The target is a fatty acyl-CoA reductase from Clupeocephala, a large group of bony fishes, and the sequence used here may be a single domain of it. The site is a patch of hydrophobic side chains on a helix, bordered by loops and several positively charged residues.

Target sequence: MVTIPEYYEGKNVLITGATGFMGKVLLEKLLRSCPGVKAAYVLVRPKAGQVPNVRIADMINCKLFDRLREEQPDFAEKIVAVNSDLTQPDLDLSIEDQETLVGCINIVFHCAATIRFNEPLKDAMQLNVLATQKMLNLAHRMKHFWCLSTCPRLCPCDRELIEEVVYPPPSITGSS

Starting minibinder, 63 residues: PDDEDILQDMRKIFDKYDKDGSGTLSRDEARKAAREFLERYGDDVGLNEEQSISLFYILFQLN

At the start, the binder's first helix lies against target F21, K24, K63 and L64, while its third helix meets target F21, M22, V25, K29 and R153. All structures and outcomes here are computed, with no measured affinity behind them. Each step changes the best design so far and is compared with it.

## Step 1: D3N

D3N is computed to be unfavorable, so D3 stays. In the binder's first helix, this aspartate rests against target F21 and forms a salt bridge with target K24. With asparagine, the binder has no reliably predicted placement. The two side chains are nearly the same size but asparagine is neutral, which suggests that the charge pairing matters.

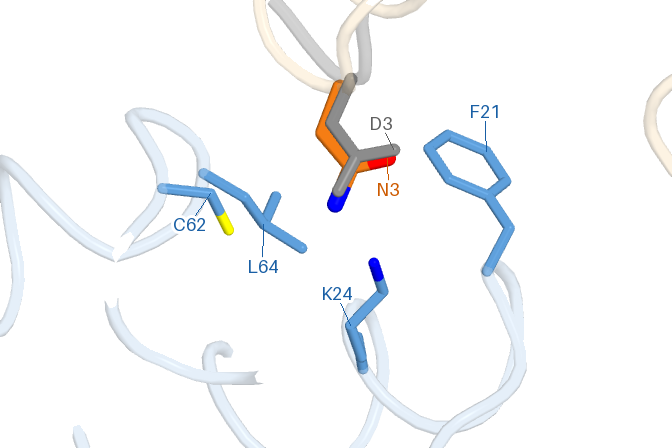
D3N laid onto the earlier design's pose near target F21, K24 and L64, with the old side chain gray, the new one orange and target residues blue. Dashes in these pictures mark polar contacts in a single prediction; a bond that most other predictions lack is treated as absent in the text.

## Step 2: I6K

I6K comes out ahead in the prediction and is carried forward. Both side chains lie against target F21 from the first helix, a reminder that lysine has a long hydrocarbon stem that can cover a ring while its charged tip stays in water. Elsewhere, binder F37 and V45 join in around F21 and binder L59 gains a backbone hydrogen bond to target K29, while binder I58 leaves target V25. The benefit may come from this fuller enclosure of F21.

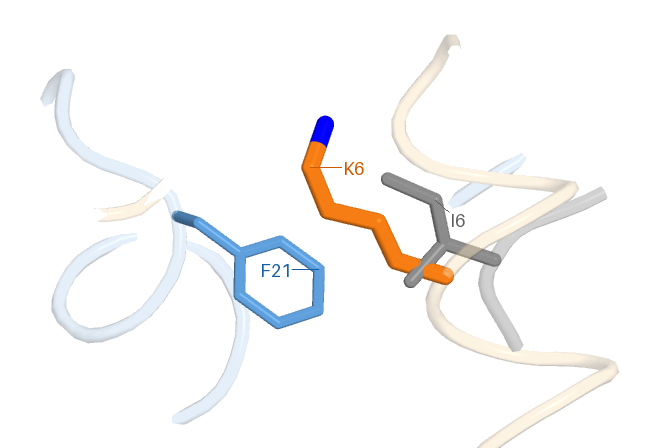
I6K beside target F21.

## Step 3: K6R+R11E+I53F+L59Q

The prediction puts K6R+R11E+I53F+L59Q far behind, and the set is dropped. Beforehand, binder K6 touches target F21, and binder L59 contacts target V25 and makes its backbone bond to K29. Binder I53 only grazes target R153, and binder R11 has no lasting contact. The variant cannot be placed with confidence. A polar glutamine against the nonpolar V25 is one possible cost, but the four changes cannot be separated.

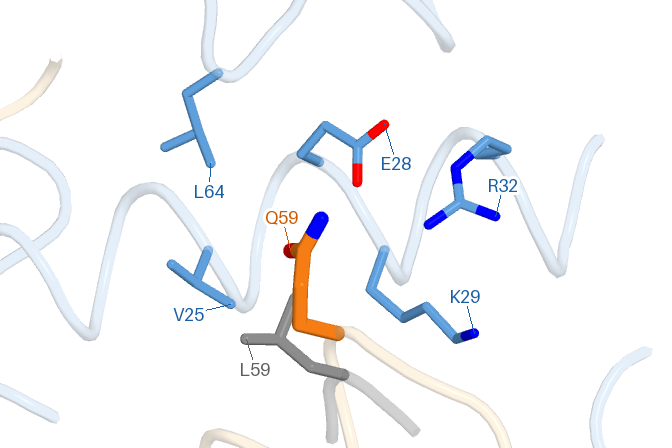
L59Q among target V25, E28, K29, R32 and L64.

## Step 4: E4D+R27L

E4D+R27L is computed to be unfavorable and is not kept. Binder position 4 still touches target K63 with the shorter acid, and position 27, in the binder's second helix, has no stable target contact as either residue. Even so, the binder shifts, and its L59 loses the backbone hydrogen bond to target K29. Either the shorter reach of aspartate or an effect of leucine on the binder's own fold could be responsible.

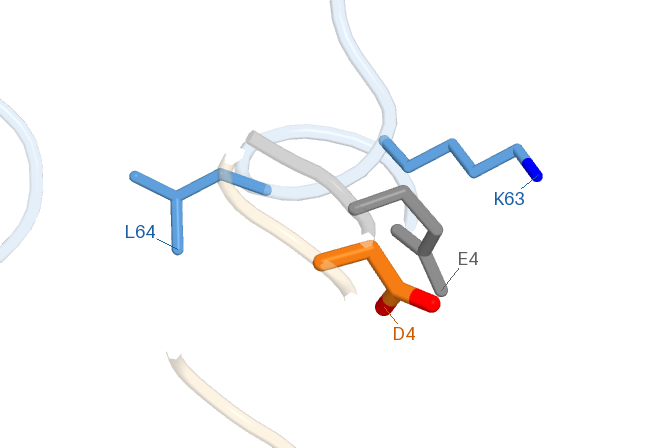
E4D next to target K63 and L64.

## Step 5: G46D

On its own, G46D comes out far behind in the prediction, and the glycine remains. G46 sits in the loop between the binder's second and third helices, lightly brushing target T114 and I115. With aspartate there, no dependable binding arrangement emerges. Glycine fits tight spaces and allows backbone angles that other residues resist, so the added side chain may crowd the target or distort the loop.

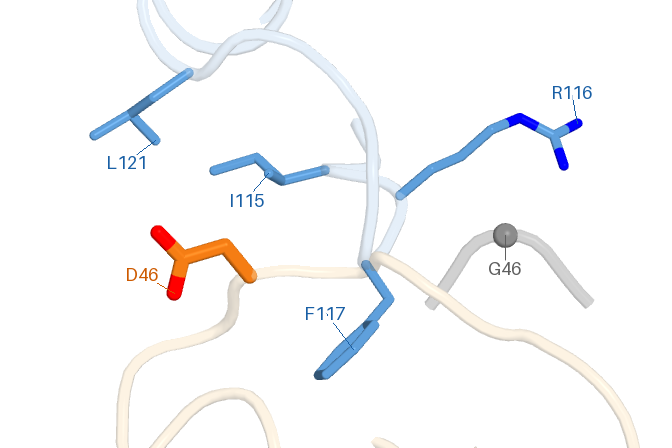
G46D laid onto the earlier design's pose, near target I115, R116, F117 and L121.

## Step 6: S54Y

S54Y falls behind in the prediction and is set aside. Serine and tyrosine both contact target C151 from the third helix, and the losses appear farther along it. Binder Y57 parts from target R153, and binder I58 and L59 lose their backbone hydrogen bonds to target K29. The large ring probably wedges this end of the helix away, keeping its own contact at its neighbors' expense.

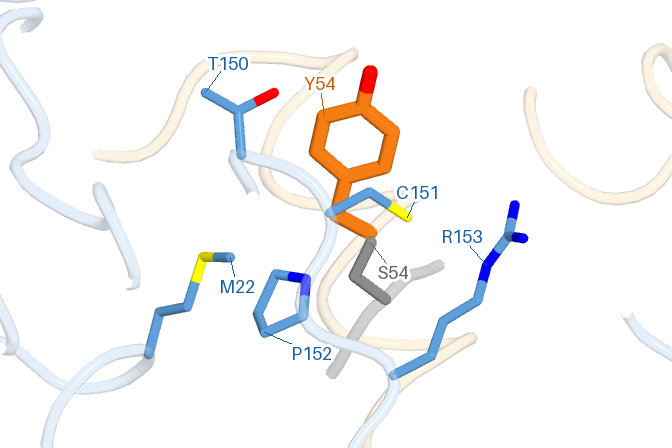
S54Y with target M22, T150, C151, P152 and R153.

## Step 7: M10Q+L55R+Y57W+L62N

Together, M10Q+L55R+Y57W+L62N are computed to be strongly unfavorable, and none is retained. All four replaced residues touch the target: M10 meets target F21, L55 spans target F21, M22 and V25, Y57 lies on target R153, and L62 reaches target I4, K29 and L154. The variant has no well-defined position on the site. Three hydrophobic side chains become polar or charged at once, and burying arginine in place of L55 looks especially costly, although this step does not isolate it.

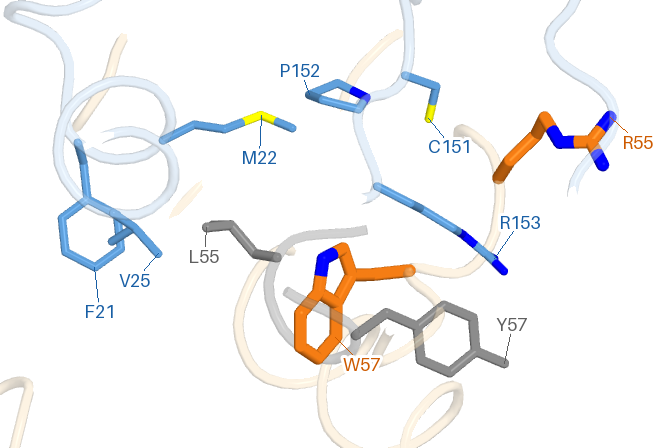
L55R and Y57W laid onto the earlier design's pose, with target F21, M22, V25 and R153.

## Step 8: E50Q+L59V

E50Q+L59V is computed to be favorable, and both changes join I6K in the best design so far. In the third helix, E50 only skims target C151, and Q50 skims both C151 and I162. V59 keeps the backbone hydrogen bond to target K29 but gives up leucine's contact with target V25. These contacts do not readily explain the gain, which could come from removing the charge, shortening the side chain, or both.

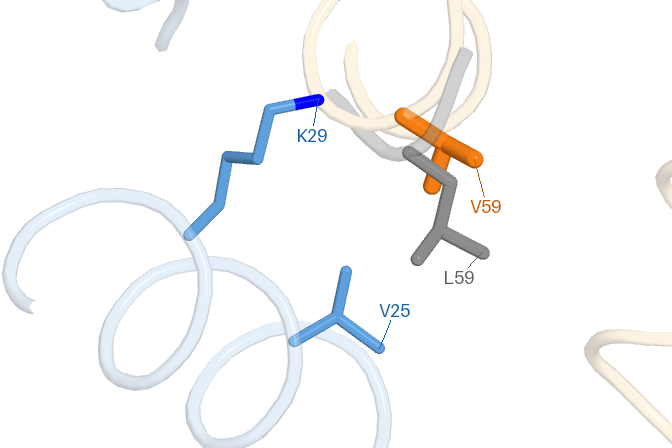
L59V beside target V25 and K29.

## Step 9: D43E+Q61S

D43E+Q61S comes out about level in the prediction, so the best design so far is unchanged. Neither original residue holds a consistent contact with the target. Afterward, E43 in the binder's second helix just reaches target R116, and S61 in its tail makes a backbone hydrogen bond to target K29. New polar contacts at the edge of an interface may add little, since they replace similar interactions with water.

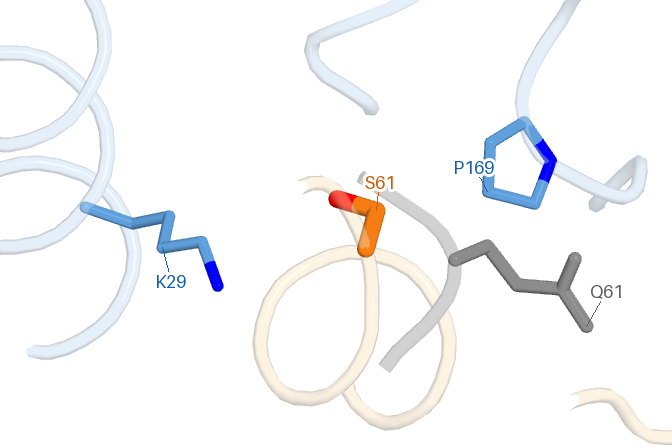
Q61S near target K29 and P169.

## Step 10: Y57R

With Y57R, the design comes out behind in the prediction, and tyrosine is kept. Its ring, on the third helix, lies against target R153, whereas arginine brings a positive charge close to that positive side chain. Repulsion is the likely cost, and closer contact between binder Q50 and target C151 does not make up the difference.

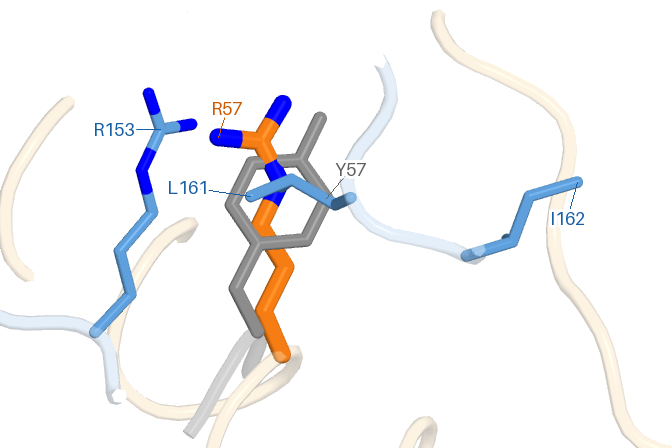
Y57R with target R153, L161 and I162.

## Step 11: D2Q+L7V+L55V+I58Y

D2Q+L7V+L55V+I58Y is computed to be highly unfavorable and is discarded. Binder D2 has no regular partner, but L7 sits against target F21 and L64, and L55 covers target F21, M22 and V25. Binder I58 fits among target L26, K29 and P152, with a backbone hydrogen bond to K29. The modelled placement becomes uncertain after the changes. The valines may be too short to fill the leucines' spaces and tyrosine too large for the isoleucine's, though no one change can be blamed.

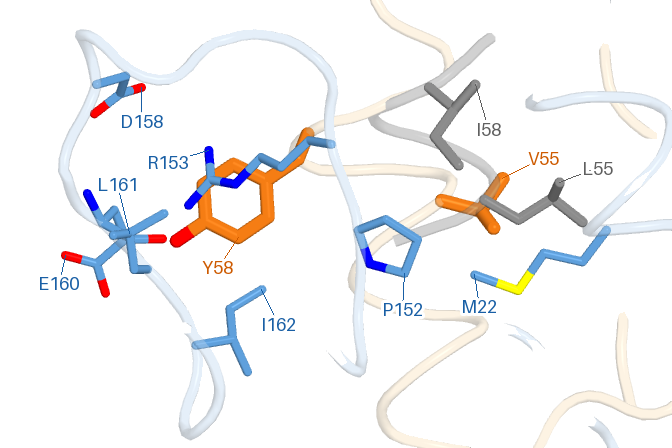
I58Y and L55V laid onto the earlier design's pose, near target M22, P152, R153 and I162.

## Step 12: E4Q+F37Y+S54G+L55A

E4Q+F37Y+S54G+L55A lands far behind in the prediction and goes no further. In the best design so far, E4 grazes target K63 and F37 contacts target F21. Binder S54 rests on target C151 and P152 and hydrogen-bonds to the C151 backbone, while binder L55 covers the hydrophobic patch. No trustworthy complex is predicted for the variant. Glycine and alanine remove contact surface from the third helix, and glycine may also loosen it, but the other two changes could contribute.

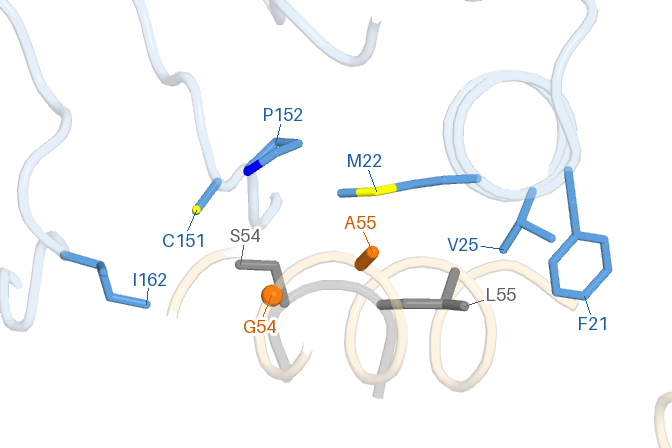
S54G and L55A laid onto the earlier design's pose, with target F21, M22, V25, C151 and P152.

## Step 13: D2Y+L7F+G46Q+L62I

The combination D2Y+L7F+G46Q+L62I is computed to be very unfavorable and is not adopted. Before it, binder D2 has no firm contact, L7 meets target F21 and L64, G46 brushes target A113 and T114, and L62 rests on target K29 and L154. Afterward, the binder's position is unresolved. The result agrees with step 5 in suggesting that position 46 needs glycine, although the altered shapes at 7 and 62 may also fit poorly.

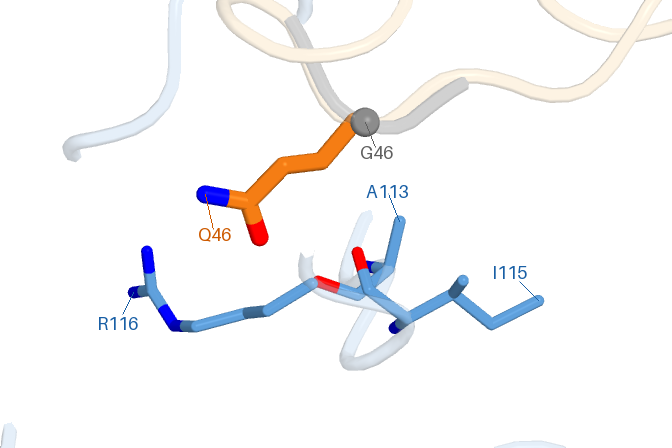
G46Q near target A113, I115 and R116.

## Step 14: E4Y+K19T+L47M+F56M

E4Y+K19T+L47M+F56M comes out ahead in the prediction, and all four changes are carried forward. Binder Y4 lies against target K63, which glutamate was only grazing. In the binder's loop, M47 reaches target F21 as well as M22, where leucine reached only M22. Binder positions 19 and 56 have no persistent target contact before or after.

Elsewhere, binder L7 gains target V25, binder I58 gains target R153, and binder Q51 forms a hydrogen bond to the backbone of target T150. In exchange, binder M10 leaves F21, and binder S54 loses both its contact and its hydrogen bond with target C151. A ring along the lysine's stem and a flexible methionine over the hydrophobic patch are plausible benefits, but the credit belongs to the set.

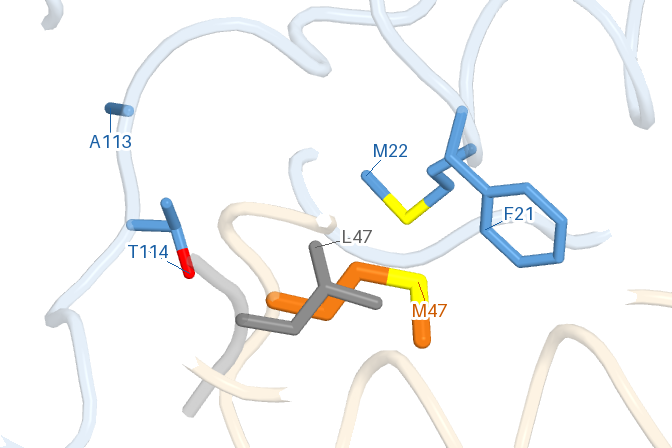
L47M among target F21, M22, A113 and T114.

## Step 15: V45Y+N48Q

In the prediction, V45Y+N48Q comes out far behind, so both original residues stay. V45, at the end of the binder's second helix, contacts target F21, whereas tyrosine contacts target F117 instead. Binder position 48 loses its faint touch on target T114. The binder also moves, breaking the hydrogen bond from its Q51 to target T150 and the backbone bond from its L62 to target K29. The new aromatic contact may draw the binder out of alignment, though N48Q is not tested separately.

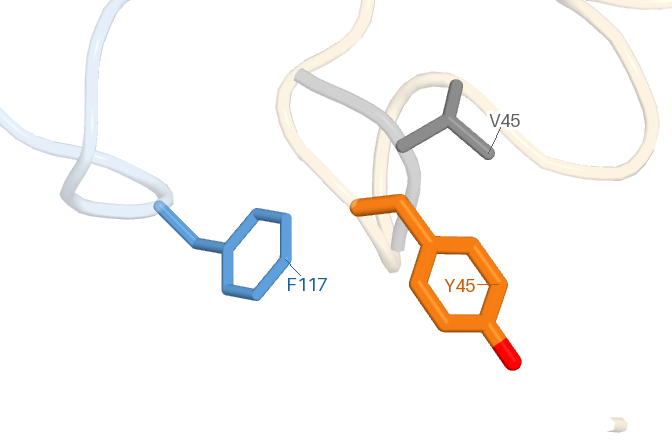
V45Y beside target F117, with the old binder laid onto the new pose.

## Step 16: D2S+Y4E+K6I+Y41H

D2S+Y4E+K6I+Y41H is computed to be unfavorable by a wide margin and is dropped. Binder positions 4 and 6 return to their starting residues and still touch target K63 and F21, respectively. Position 2 loses a slight contact with K63, and position 41 has no stable contact either way. Binder Q51 again loses its hydrogen bond to target T150. These modest differences explain the large drop only in part, but it is consistent with the earlier gains involving K6 and Y4.

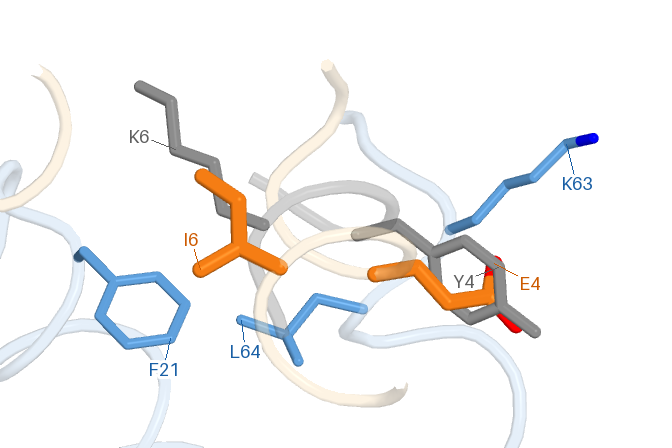
Y4E and K6I with target F21, K63 and L64.

## Step 17: D2Y+Q51Y

The pair D2Y+Q51Y comes out far behind in the prediction and is not kept. Binder D2 only skims target K63, but Q51, in the third helix, nestles among target M22, C151 and P152 and hydrogen-bonds to the T150 backbone. The variant finds no convincing fit. Q51Y is the likelier cause, since a bulky ring would struggle to reproduce the amide's hydrogen bond in the same space, but D2Y may share the cost.

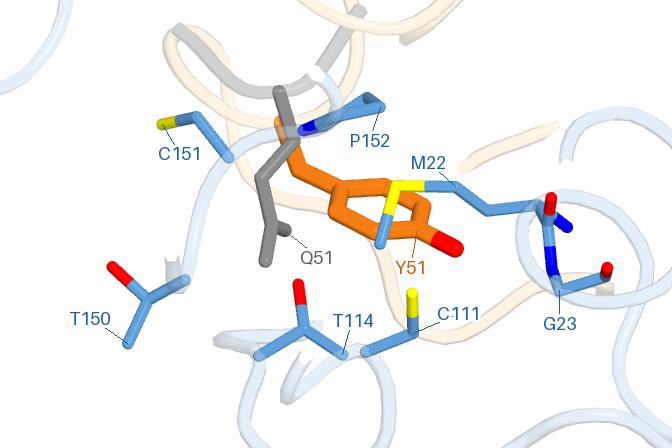
Q51Y laid onto the earlier design's pose, among target M22, T114, T150, C151 and P152.

## The final design and what the target favors

The best design overall is the one from step 14, which carries E4Y+I6K+K19T+L47M+E50Q+F56M+L59V. It comes out far ahead of the start in the prediction, and its interface is modelled with confidence.

Final sequence: PDDYDKLQDMRKIFDKYDTDGSGTLSRDEARKAAREFLERYGDDVGMNEQQSISLMYIVFQLN

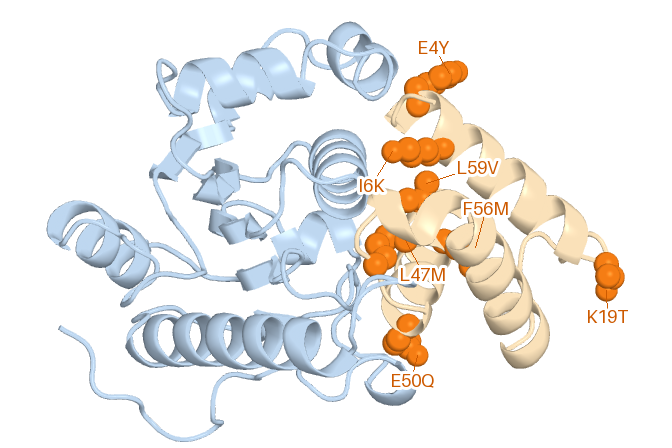
The whole final complex, with the target pale blue, the binder pale orange and the side chains that differ from the start as orange spheres.

The predictions favor a binder that surrounds target F21 and covers the neighboring M22 and V25 with nonpolar surface. Binder L7, F37, V45, M47 and L55 supply it, together with lysine at position 6. L55 spans the patch, and every variant replacing it falls far behind, though always with other changes present. Binder I58 and L62 extend the interface to target K29 and its surroundings.

Around that core, the predictions favor an acid at binder position 3 to pair with target K24, glutamine at 51 to reach the backbone of target T150, and glycine at 46, whose backbone bonds to target T114 in the final design. A small serine suits position 54 beside target P152, and tyrosine at 4, against target K63, belongs to a favorable set.

Single changes argue against removing the charge at binder position 3, replacing glycine 46 with aspartate, putting a large ring at 54, or placing a positive charge at 57 near target R153. Combined changes suggest, less directly, avoiding bulky aromatics at 45, 51 and 58, and keeping the size and hydrophobic character of the leucines at 7 and 55.